# Fitting a nanobody to an archaeal ASCH domain

A phenylalanine on a strand, with hydrophobic helical residues and several lysines around it, marked the binding site on the target, the ASCH domain-containing protein of *Archaeoglobus profundus*. All structures and effects described here came from comparing predicted interfaces, and none was measured.

Target sequence: MRFRSLRAVSQLMRKGVVATMRNGKYHDLIGREIVIRDSRNIVFAKARVIAVFENLKVFRKLLWKYSGFESLEAWEEKARELNMGRLPKYIVLLKLTEKLKTDPLCGFESAKELLKHTV

Starting nanobody: QVQLQESGGGLVQAGGSLRLSCAAAGRSVSDFNMGWFRQAPGKEREFVGTMLSEDGETYYADSVKGRFIISRDNAKNTVYLQMNSLKPEDTAVYYCAAFNLDPEGGLFNDYWGQGTQVTVSS

Backbone model:
């Protein structure tokens, strides 16, 4: 699974859990560990698929606090931006199982430096 | 830990009404987001509606909005699905679910009943 949002990466790495909107079906992977990749397609973590939800407003309201975004609306706006103006079909809940050493997106100081440049 | 038991399913004619019950044991229904789901033969399980634990606010699938009503009786530790204006396409096994997020405990927890059959004849 590839992440393009530093906010979502920071949520996963700092809090150990992230909710992320996806079009792919992760239902058969519930309970299994998957590889997490950055925007450069470099593996930086492993996470377990905890649950998969249909991307309905009720589930976005329930889960936005685990997205890494400051509001439900900010999460929805970013998801539309990355998906041609539409919300993805599913919400996937992930729990961090392993941190890998080799990526600045895996480190707090490295993530802070990147966030400073993108603001 | 919560055990859920659905009841009130059966055969009903189109345009009729039916009330499903979901009785909980072990924990209070108010501690959970309570949901109703259904599965017709050969189809994936679909969302019907939910009541959130925090504020008791209810949400419904578009296909049932305005026809189905979720309610809760905390004294009986029971959640209801009132189904009105039933259609043949509402025919399915109906499941009650209790779920919460516990990110500090590392989990989404979900508990499911065994299901109750609803059949709507034309």
């Amino acid at each position: 699974m590839r992440f393009r949002s530093l906010r979502a990466v920071s949520q996963l790495m700092r809090k150990g859990v992230v909710a992320t909107m996806r079009n792919g079906k992760y239902h058969d992977l519930i309970g299994r560990e998957i590889v997490i990749r950055d925007s450069r397609n470099i593996v930086f973590a492993k996470a377990r698929v905890i649950a998969v939800f249909e991307n309905l407003k009720v589930f976005r309201k329930l889960l936005w606090k685990y997205s890494g975004f400051e509001s439900l609306e900010a999460w929805e706006e970013k998801a539309r931006e990355l998906n041609m103006g539409r919300l993805p079909k599913y919400i996937v809940l992930l729990k961090l199982t392993e941190k890998l050493k080799t990526d600045p997106l895996c480190g707090f100081e490295s993530a802070k430096e990147l966030l400073k440049h993108t603001v | 830990q919560v055990q859920l038991q659905e009841s009130g399913g059966g055969l009903v004619q189109a345009g009729g009404s039916l009330r499903l019950s979901c009785a909980a044991a072990g924990r209070s229904v108010s501690d959970f987001n309570m949901g109703w789901f259904r599965q017709a033969p050969g189809k994936e399980r679909e969302f019907v509606g939910t009541m959130l634990s925090e504020d008791g606010e209810t949400y419904y699938a578009d296909s049932v909005k305005g026809r189905f009503i979720i309610s809760r009786d905390n004294a009986k530790n029971t959640v209801y699905l009132q189904m009105n204006s039933l259609k043949p396409e509402d025919t399915a096994v109906y499941y009650c679910a209790a779920f919460n997020l516990d990110p500090e405990g590392g989990l989404f927890n979900d508990y499911w009943g065994q299901g109750t059959q609803v059949t709507v004849s034309s």

Residues were numbered sequentially along each chain, without an antibody numbering scheme. Each design was made from, and compared with, the best so far, called the parent sequence. The starting nanobody met the target with its framework and its binding loops, CDR1, CDR2 and CDR3.

## 1. Tyrosine 59 to tryptophan

Mutating tyrosine 59 to tryptophan in CDR2 left predicted binding about the same. The tyrosine had rested against target Val58 and Lys61 and hydrogen-bonded to the lysine. Tryptophan lost that bond but kept the packing and reached target Lys57, so its broader ring may have made up the difference. The parent sequence kept tyrosine.

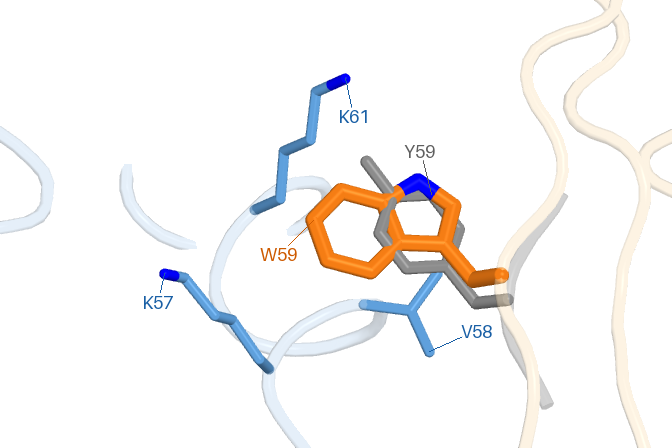
Tyrosine 59 to tryptophan, with the old side chain gray, the new one orange, and target Lys57, Val58 and Lys61 blue. These views use one predicted model apiece and draw its polar contacts as dashes; the discussion ignores those that don't recur across predictions.

## 2. Phenylalanine 108 to methionine

Changing phenylalanine 108 to methionine in CDR3 gave a much poorer predicted binder. The ring had lain against target Ala51 and Phe53, and without it the nanobody could not be placed reliably. Methionine is hydrophobic too, but its flexible chain probably made a poor substitute for a flat ring on this strand.

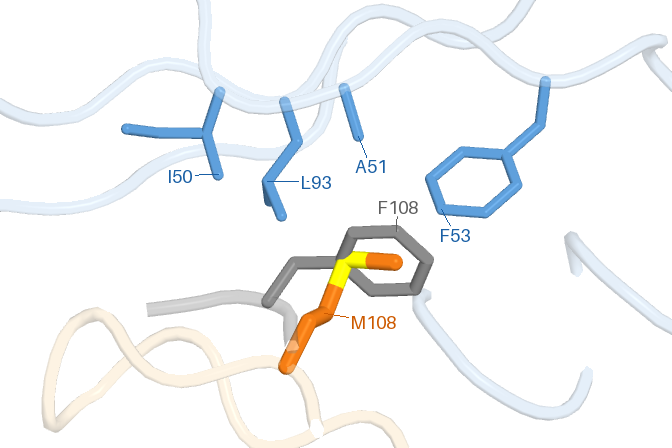
Phenylalanine 108 to methionine, with target Ile50, Ala51, Phe53 and Leu93.

## 3. Leucine 52 to alanine

The CDR2 mutation leucine 52 to alanine was computed to be highly unfavorable. Leucine had leaned on target Val58, and the variant had no dependable binding pose. Alanine's methyl group may have been too short to cover that part of the helix.

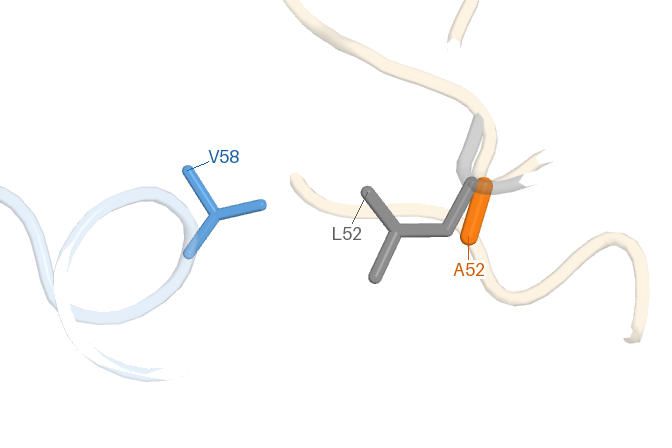
Leucine 52 to alanine, overlaid on the parent's pose beside target Val58.

## 4. Positions 101, 106 and 108

With leucine 101 to asparagine, glycine 106 to aspartate and phenylalanine 108 to tyrosine, the modelled interaction became far weaker. In the parent's CDR3, Leu101 had contacted target Leu62 and Leu63, Gly106 had grazed target Ile50 and Lys95, and Phe108 had covered target Ala51 and Phe53. No trustworthy pose emerged. Burying polar groups against hydrophobic residues is generally costly, but the three effects could not be separated here.

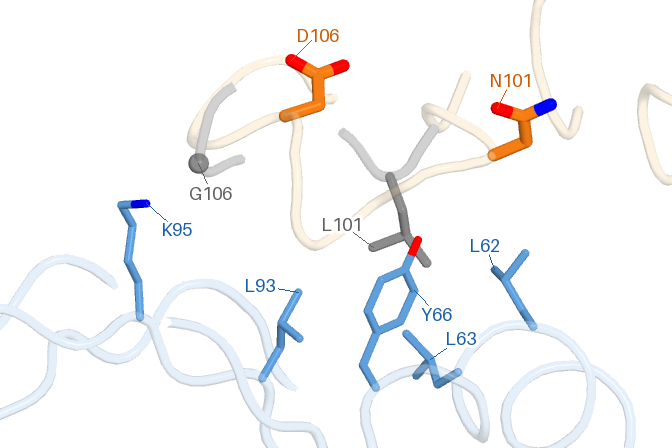
Leucine 101 to asparagine and glycine 106 to aspartate on the parent's pose, with target Leu62, Leu63, Tyr66, Leu93 and Lys95.

## 5. Positions 59 and 108

The design combining tyrosine 59 to proline with phenylalanine 108 to leucine was expected to be a much weaker binder. It removed the rings facing target Val58 and Lys61 on the helix and target Ala51 and Phe53 on the strand, and its placement was uncertain. Either loss could have mattered, as could proline's constraint on the backbone.

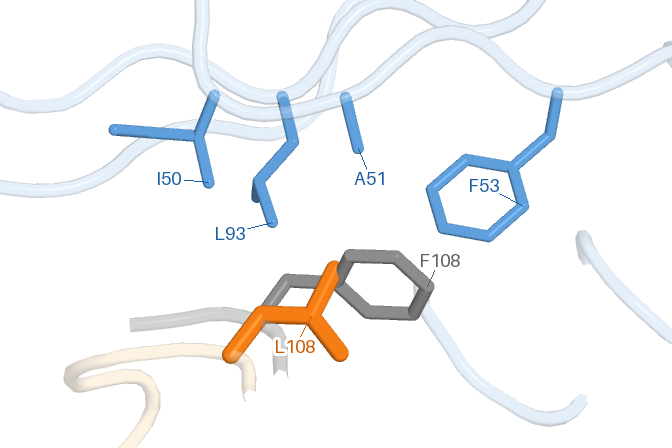
Phenylalanine 108 to leucine on the parent's pose, with target Ile50, Ala51, Phe53 and Leu93.

## 6. Phenylalanine 108 to tyrosine

Alone, phenylalanine 108 to tyrosine was computed to be roughly neutral and was not adopted. The new ring still met target Ala51 and Phe53 and also reached target Ile50. This tolerance suggested that design 4 had suffered from its other mutations, or from the combination.

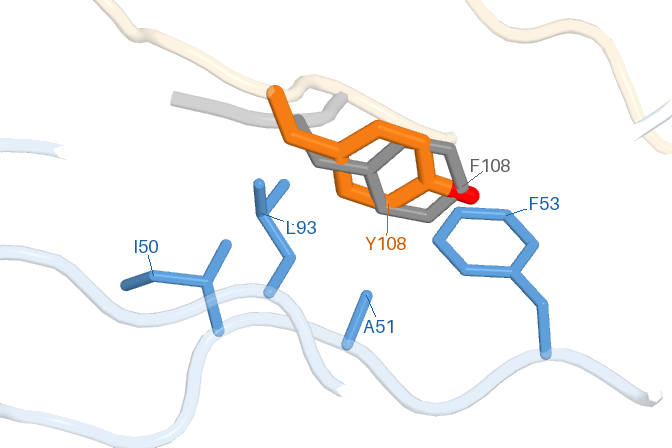
Phenylalanine 108 to tyrosine, with target Ile50, Ala51, Phe53 and Leu93.

## 7. Tyrosine 59 to isoleucine

Mutating tyrosine 59 to isoleucine weakened the modelled interaction sharply. Tyrosine had engaged target Val58 and Lys61, whereas isoleucine yielded no reliable complex to inspect. Tryptophan had managed without the hydrogen bond to the lysine, so isoleucine's shape, branched close to the backbone, was a likelier cause than the missing hydroxyl.

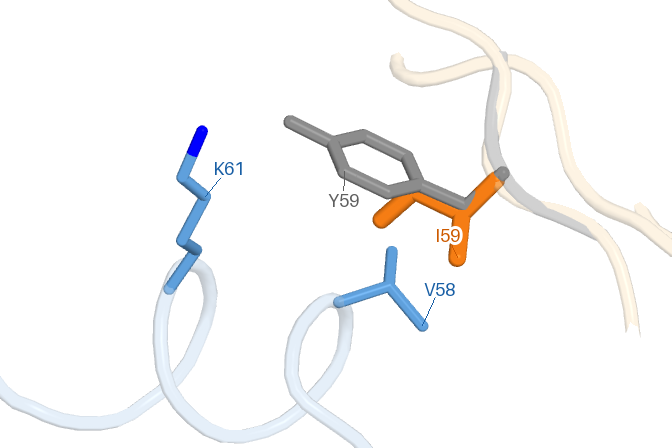
Tyrosine 59 to isoleucine on the parent's pose, with target Val58 and Lys61.

## 8. Leucine 52 to phenylalanine

Changing leucine 52 to phenylalanine produced a far poorer predicted binder. Leucine's contact with target Val58 gave way to an uncertain pose. Since both a smaller and a larger side chain had fared badly, this position appeared to need something near leucine's size and shape.

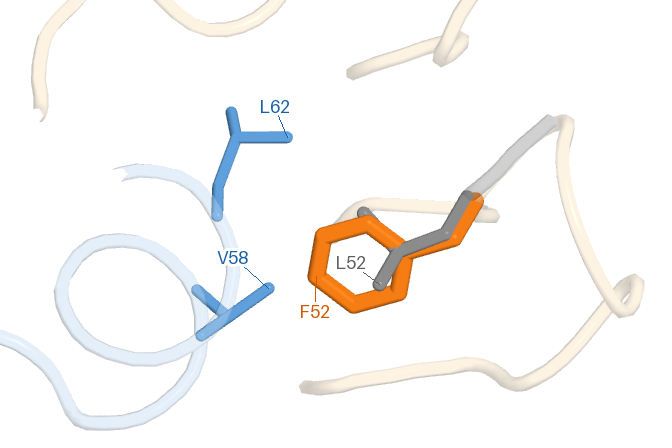
Leucine 52 to phenylalanine on the parent's pose, with target Val58 and Leu62.

## 9. Leucine 107 to lysine

The CDR3 mutation leucine 107 to lysine was computed to be favorable and entered the parent sequence. Leucine had made no consistent contact with the target, and lysine only brushed target Ile50. A charged side chain may have suited an exposed position, but the contacts explained little.

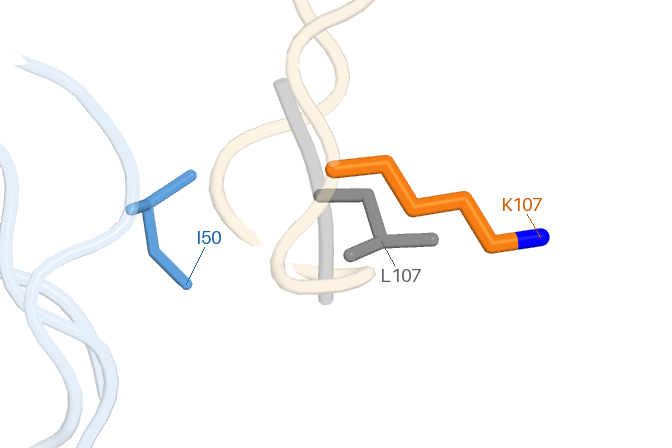
Leucine 107 to lysine, with target Ile50.

## 10. Positions 29, 58 and 105

Together, valine 29 to isoleucine in CDR1, threonine 58 to isoleucine in CDR2 and glycine 105 to arginine in CDR3 gave a better predicted binder, and all were carried forward. None of these residues steadily touched the target before or after, while binder Leu52 lost its packing against target Leu62. The contacts did not account for the gain, and no single mutation could be credited.

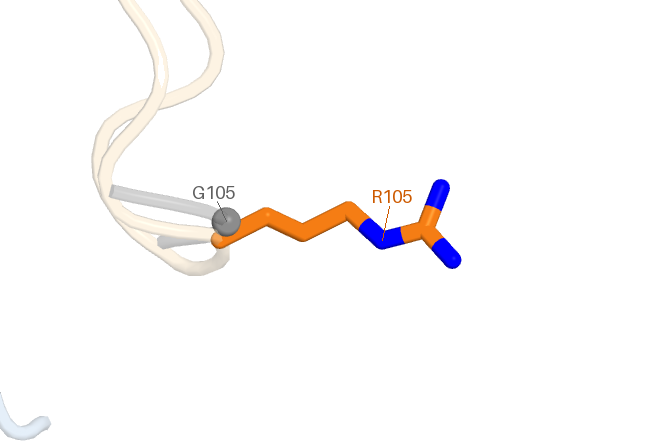
Glycine 105 to arginine, with no target residue near enough to draw.

## 11. Positions 59, 99 and 108

Combining tyrosine 59 to valine, phenylalanine 99 to leucine and phenylalanine 108 to tryptophan made the modelled interaction much weaker. Tyr59 had lain along target Lys57, Val58 and Lys61, Phe99 in CDR3 against target Phe59, and Phe108 against target Ala51 and Phe53. The variant could not be positioned with confidence. With three aromatic residues altered at once, it remained unclear whether tryptophan alone would fit at 108.

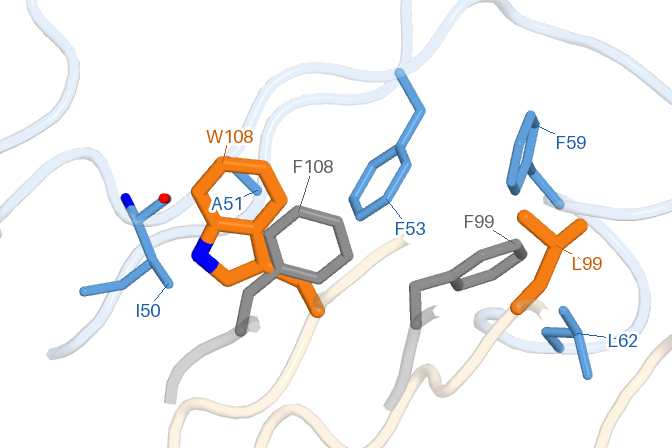
Phenylalanine 108 to tryptophan and phenylalanine 99 to leucine, with target Ile50, Ala51, Phe53, Phe59 and Leu62.

## 12. Positions 50 and 59

With threonine 50 to isoleucine and tyrosine 59 to serine, both in CDR2, the design was expected to be a stronger binder and became the parent sequence. Binder Thr50 had packed against target Val58, whereas the isoleucine lightly touched target Val58, Phe59 and Leu62. Ser59 kept target Val58 but gave up Lys57 and Lys61.

The nanobody also shifted. In its framework, Phe37 met target Phe59, and Glu44 gained a salt bridge to target Lys25 and a hydrogen bond to target Tyr90. Meanwhile binder Leu52 left target Val58, Phe99 left target Phe59, and Glu104 lost a backbone hydrogen bond to target Lys95. The benefit may have come from this new seating, though neither mutation was isolated here.

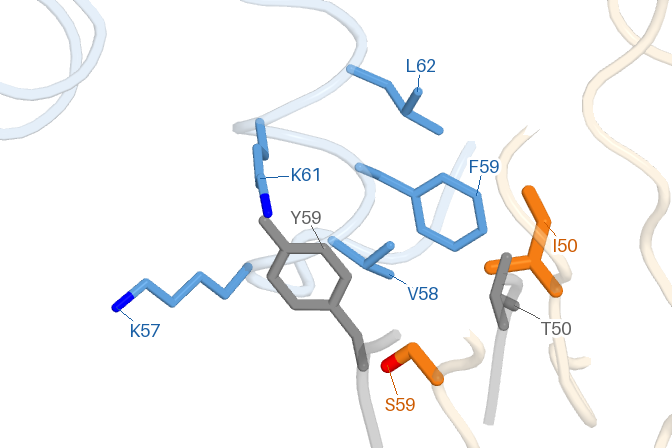
Tyrosine 59 to serine and threonine 50 to isoleucine, with target Lys57, Val58, Phe59, Lys61 and Leu62.

## 13. Positions 50 and 108

Pairing isoleucine 50 to valine with phenylalanine 108 to valine was computed to be strongly unfavorable. In the parent, Phe108 had nestled among target Ile50, Ala51, Phe53, Leu63, Tyr66 and Leu93, of which Val108 retained only Ala51. The pose moved: binder Val50 and Leu52 settled on target Val58, and Leu101 on target Leu63. The framework lost contacts from Phe37 to target Phe59, Glu44 to target Tyr90 and Phe47 to target Val58. An underfilled pocket around 108 was a plausible contributor.

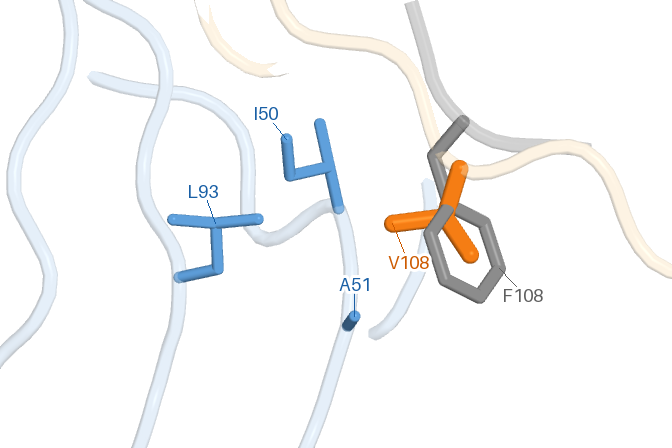
Phenylalanine 108 to valine, with the parent laid onto the new pose near target Ile50, Ala51 and Leu93.

## 14. Positions 103 and 108

A much poorer predicted binder resulted from proline 103 to tyrosine with phenylalanine 108 to methionine, both in CDR3. Tyr103 preserved proline's contacts with target Lys65 and Tyr66, but Met108 held only target Phe53, Tyr66 and Leu93. Binder Ile50 gained target Val58, while Leu52 left target Leu62, and hydrogen bonds from Glu44 to target Tyr90 and from Phe47 to target Glu54 disappeared. The result echoed design 2, although losing proline could also have contributed.

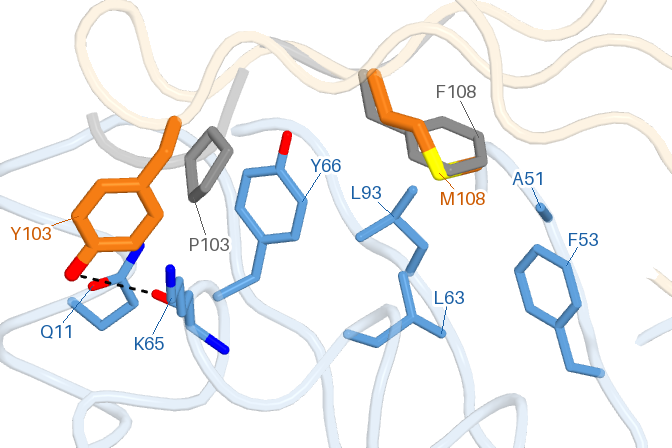
Phenylalanine 108 to methionine and proline 103 to tyrosine, with target residues including Phe53, Lys65, Tyr66 and Leu93.

## 15. Proline 103 to leucine

The modelled interaction weakened greatly on changing proline 103 to leucine. Leucine stayed against target Tyr66 but lost Lys65. Binder Ile50 and Leu52 gained target Val58, and Asp55 formed a salt bridge with target Lys61, yet contacts from Phe37 to target Phe59, Glu44 to target Tyr90 and Leu52 to target Leu62 vanished. Proline's rigid ring may have held CDR3 in a shape that supported the wider interface.

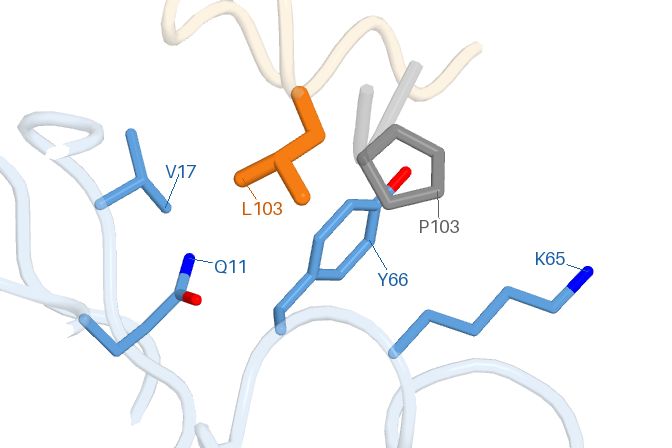
Proline 103 to leucine, with target Gln11, Val17, Lys65 and Tyr66.

## 16. Phenylalanine 108 to leucine

By itself, phenylalanine 108 to leucine was expected to give a far weaker binder. Where the ring had filled the pocket between the target's strands and helix, leucine merely skimmed target Ile50. The binder's own Ile50 gained target Val58, but Phe47 lost its backbone hydrogen bond with target Glu54, and Leu52 left target Leu62. Hydrophobicity alone again seemed insufficient at 108.

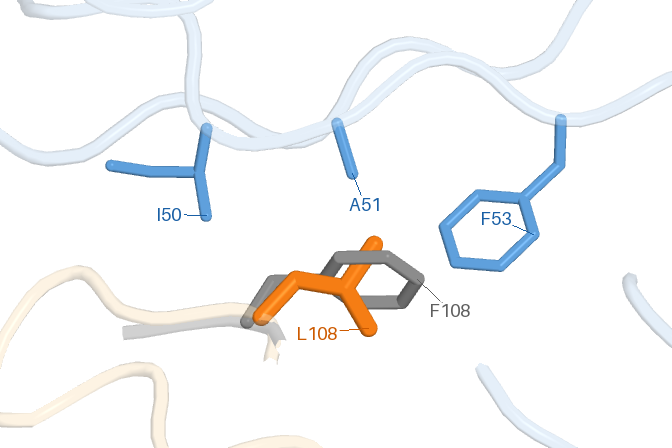
Phenylalanine 108 to leucine, with the parent laid onto the new pose near target Ile50, Ala51 and Phe53.

## 17. Positions 59 and 101

Serine 59 to valine with leucine 101 to phenylalanine was computed to be very unfavorable. Ser59 had touched target Val58, and Leu101 had sat against target Leu62 and Tyr66, but the variant had no convincing pose. Valine branches like the isoleucine of design 7, and phenylalanine might have crowded the helix, so either could have been responsible.

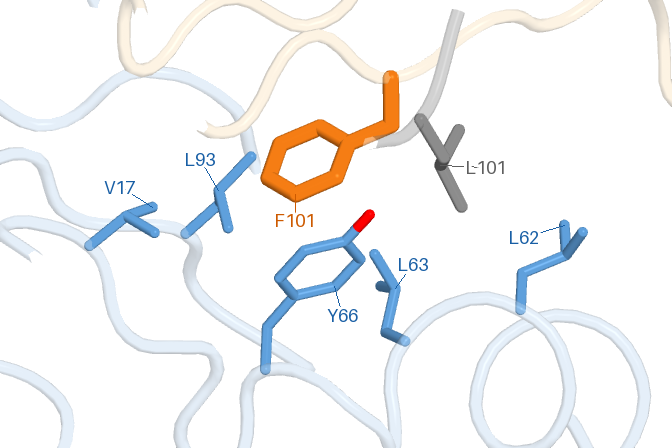
Leucine 101 to phenylalanine, with target Val17, Leu62, Leu63, Tyr66 and Leu93.

## 18. Serine 59 to tyrosine

Returning serine 59 to tyrosine gave a better predicted binder, and the mutation was kept. Tyrosine maintained the contact with target Val58 and added a hydrogen bond to target Lys61, probably thanks to its longer reach. This suggested that the gain in design 12 had come from isoleucine at binder position 50.

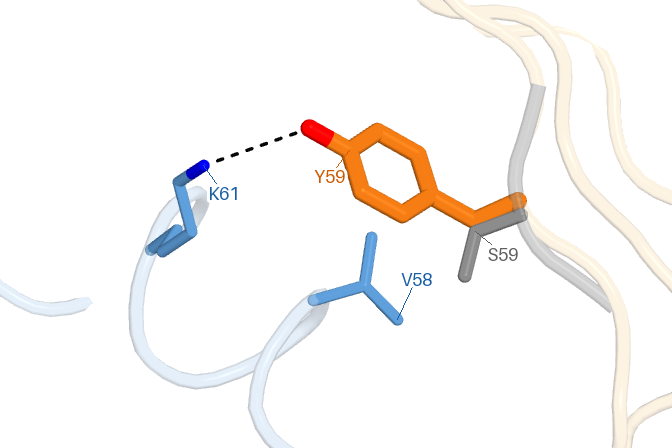
Serine 59 to tyrosine, with target Val58 and Lys61.

## The resulting nanobody

Design 18 was the best overall, a far better predicted binder than the start, with a confidently modelled interface. It carried valine 29 to isoleucine, threonine 50 to isoleucine, threonine 58 to isoleucine, glycine 105 to arginine and leucine 107 to lysine.

Final sequence: QVQLQESGGGLVQAGGSLRLSCAAAGRSISDFNMGWFRQAPGKEREFVGIMLSEDGEIYYADSVKGRFIISRDNAKNTVYLQMNSLKPEDTAVYYCAAFNLDPERGKFNDYWGQGTQVTVSS

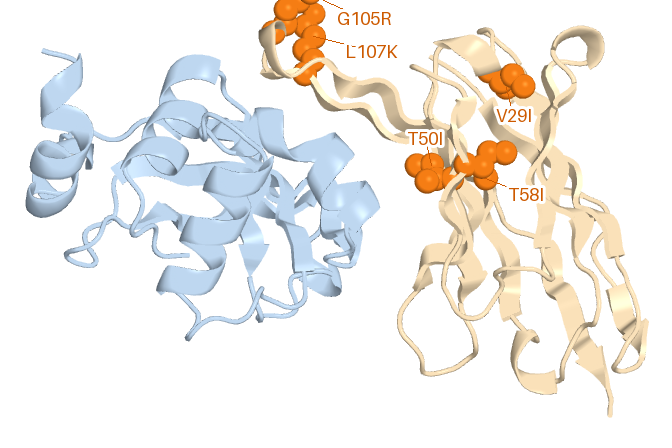
The final complex, with the target pale blue, the binder pale orange and side chains differing from the start as orange spheres.

## What this target wanted from a binder

The predictions most clearly favored an aromatic ring at binder position 108, against target Ile50, Ala51, Phe53, Tyr66 and Leu93. Phenylalanine served, and tyrosine matched it in the starting design. Along the target's helical surface they favored binder Leu52 near Leu62, binder Pro103 against Lys65 and Tyr66, and binder Tyr59 beside Val58 and Lys61. Lysine at 107 and, by inference, isoleucine at 50 also helped.

Binder Phe99 and Leu101 supplied further hydrophobic contact but were never mutated alone. Framework Phe37, Glu44 and Phe47 went untested, and backbone hydrogen bonds tied CDR3 to target Lys15 and Tyr66.

The predictions argued against methionine or leucine at 108, alanine or phenylalanine at 52, isoleucine at 59 and leucine at 103. All of these are hydrophobic, so the models appeared to favor a particular side-chain shape at each position over hydrophobicity as such.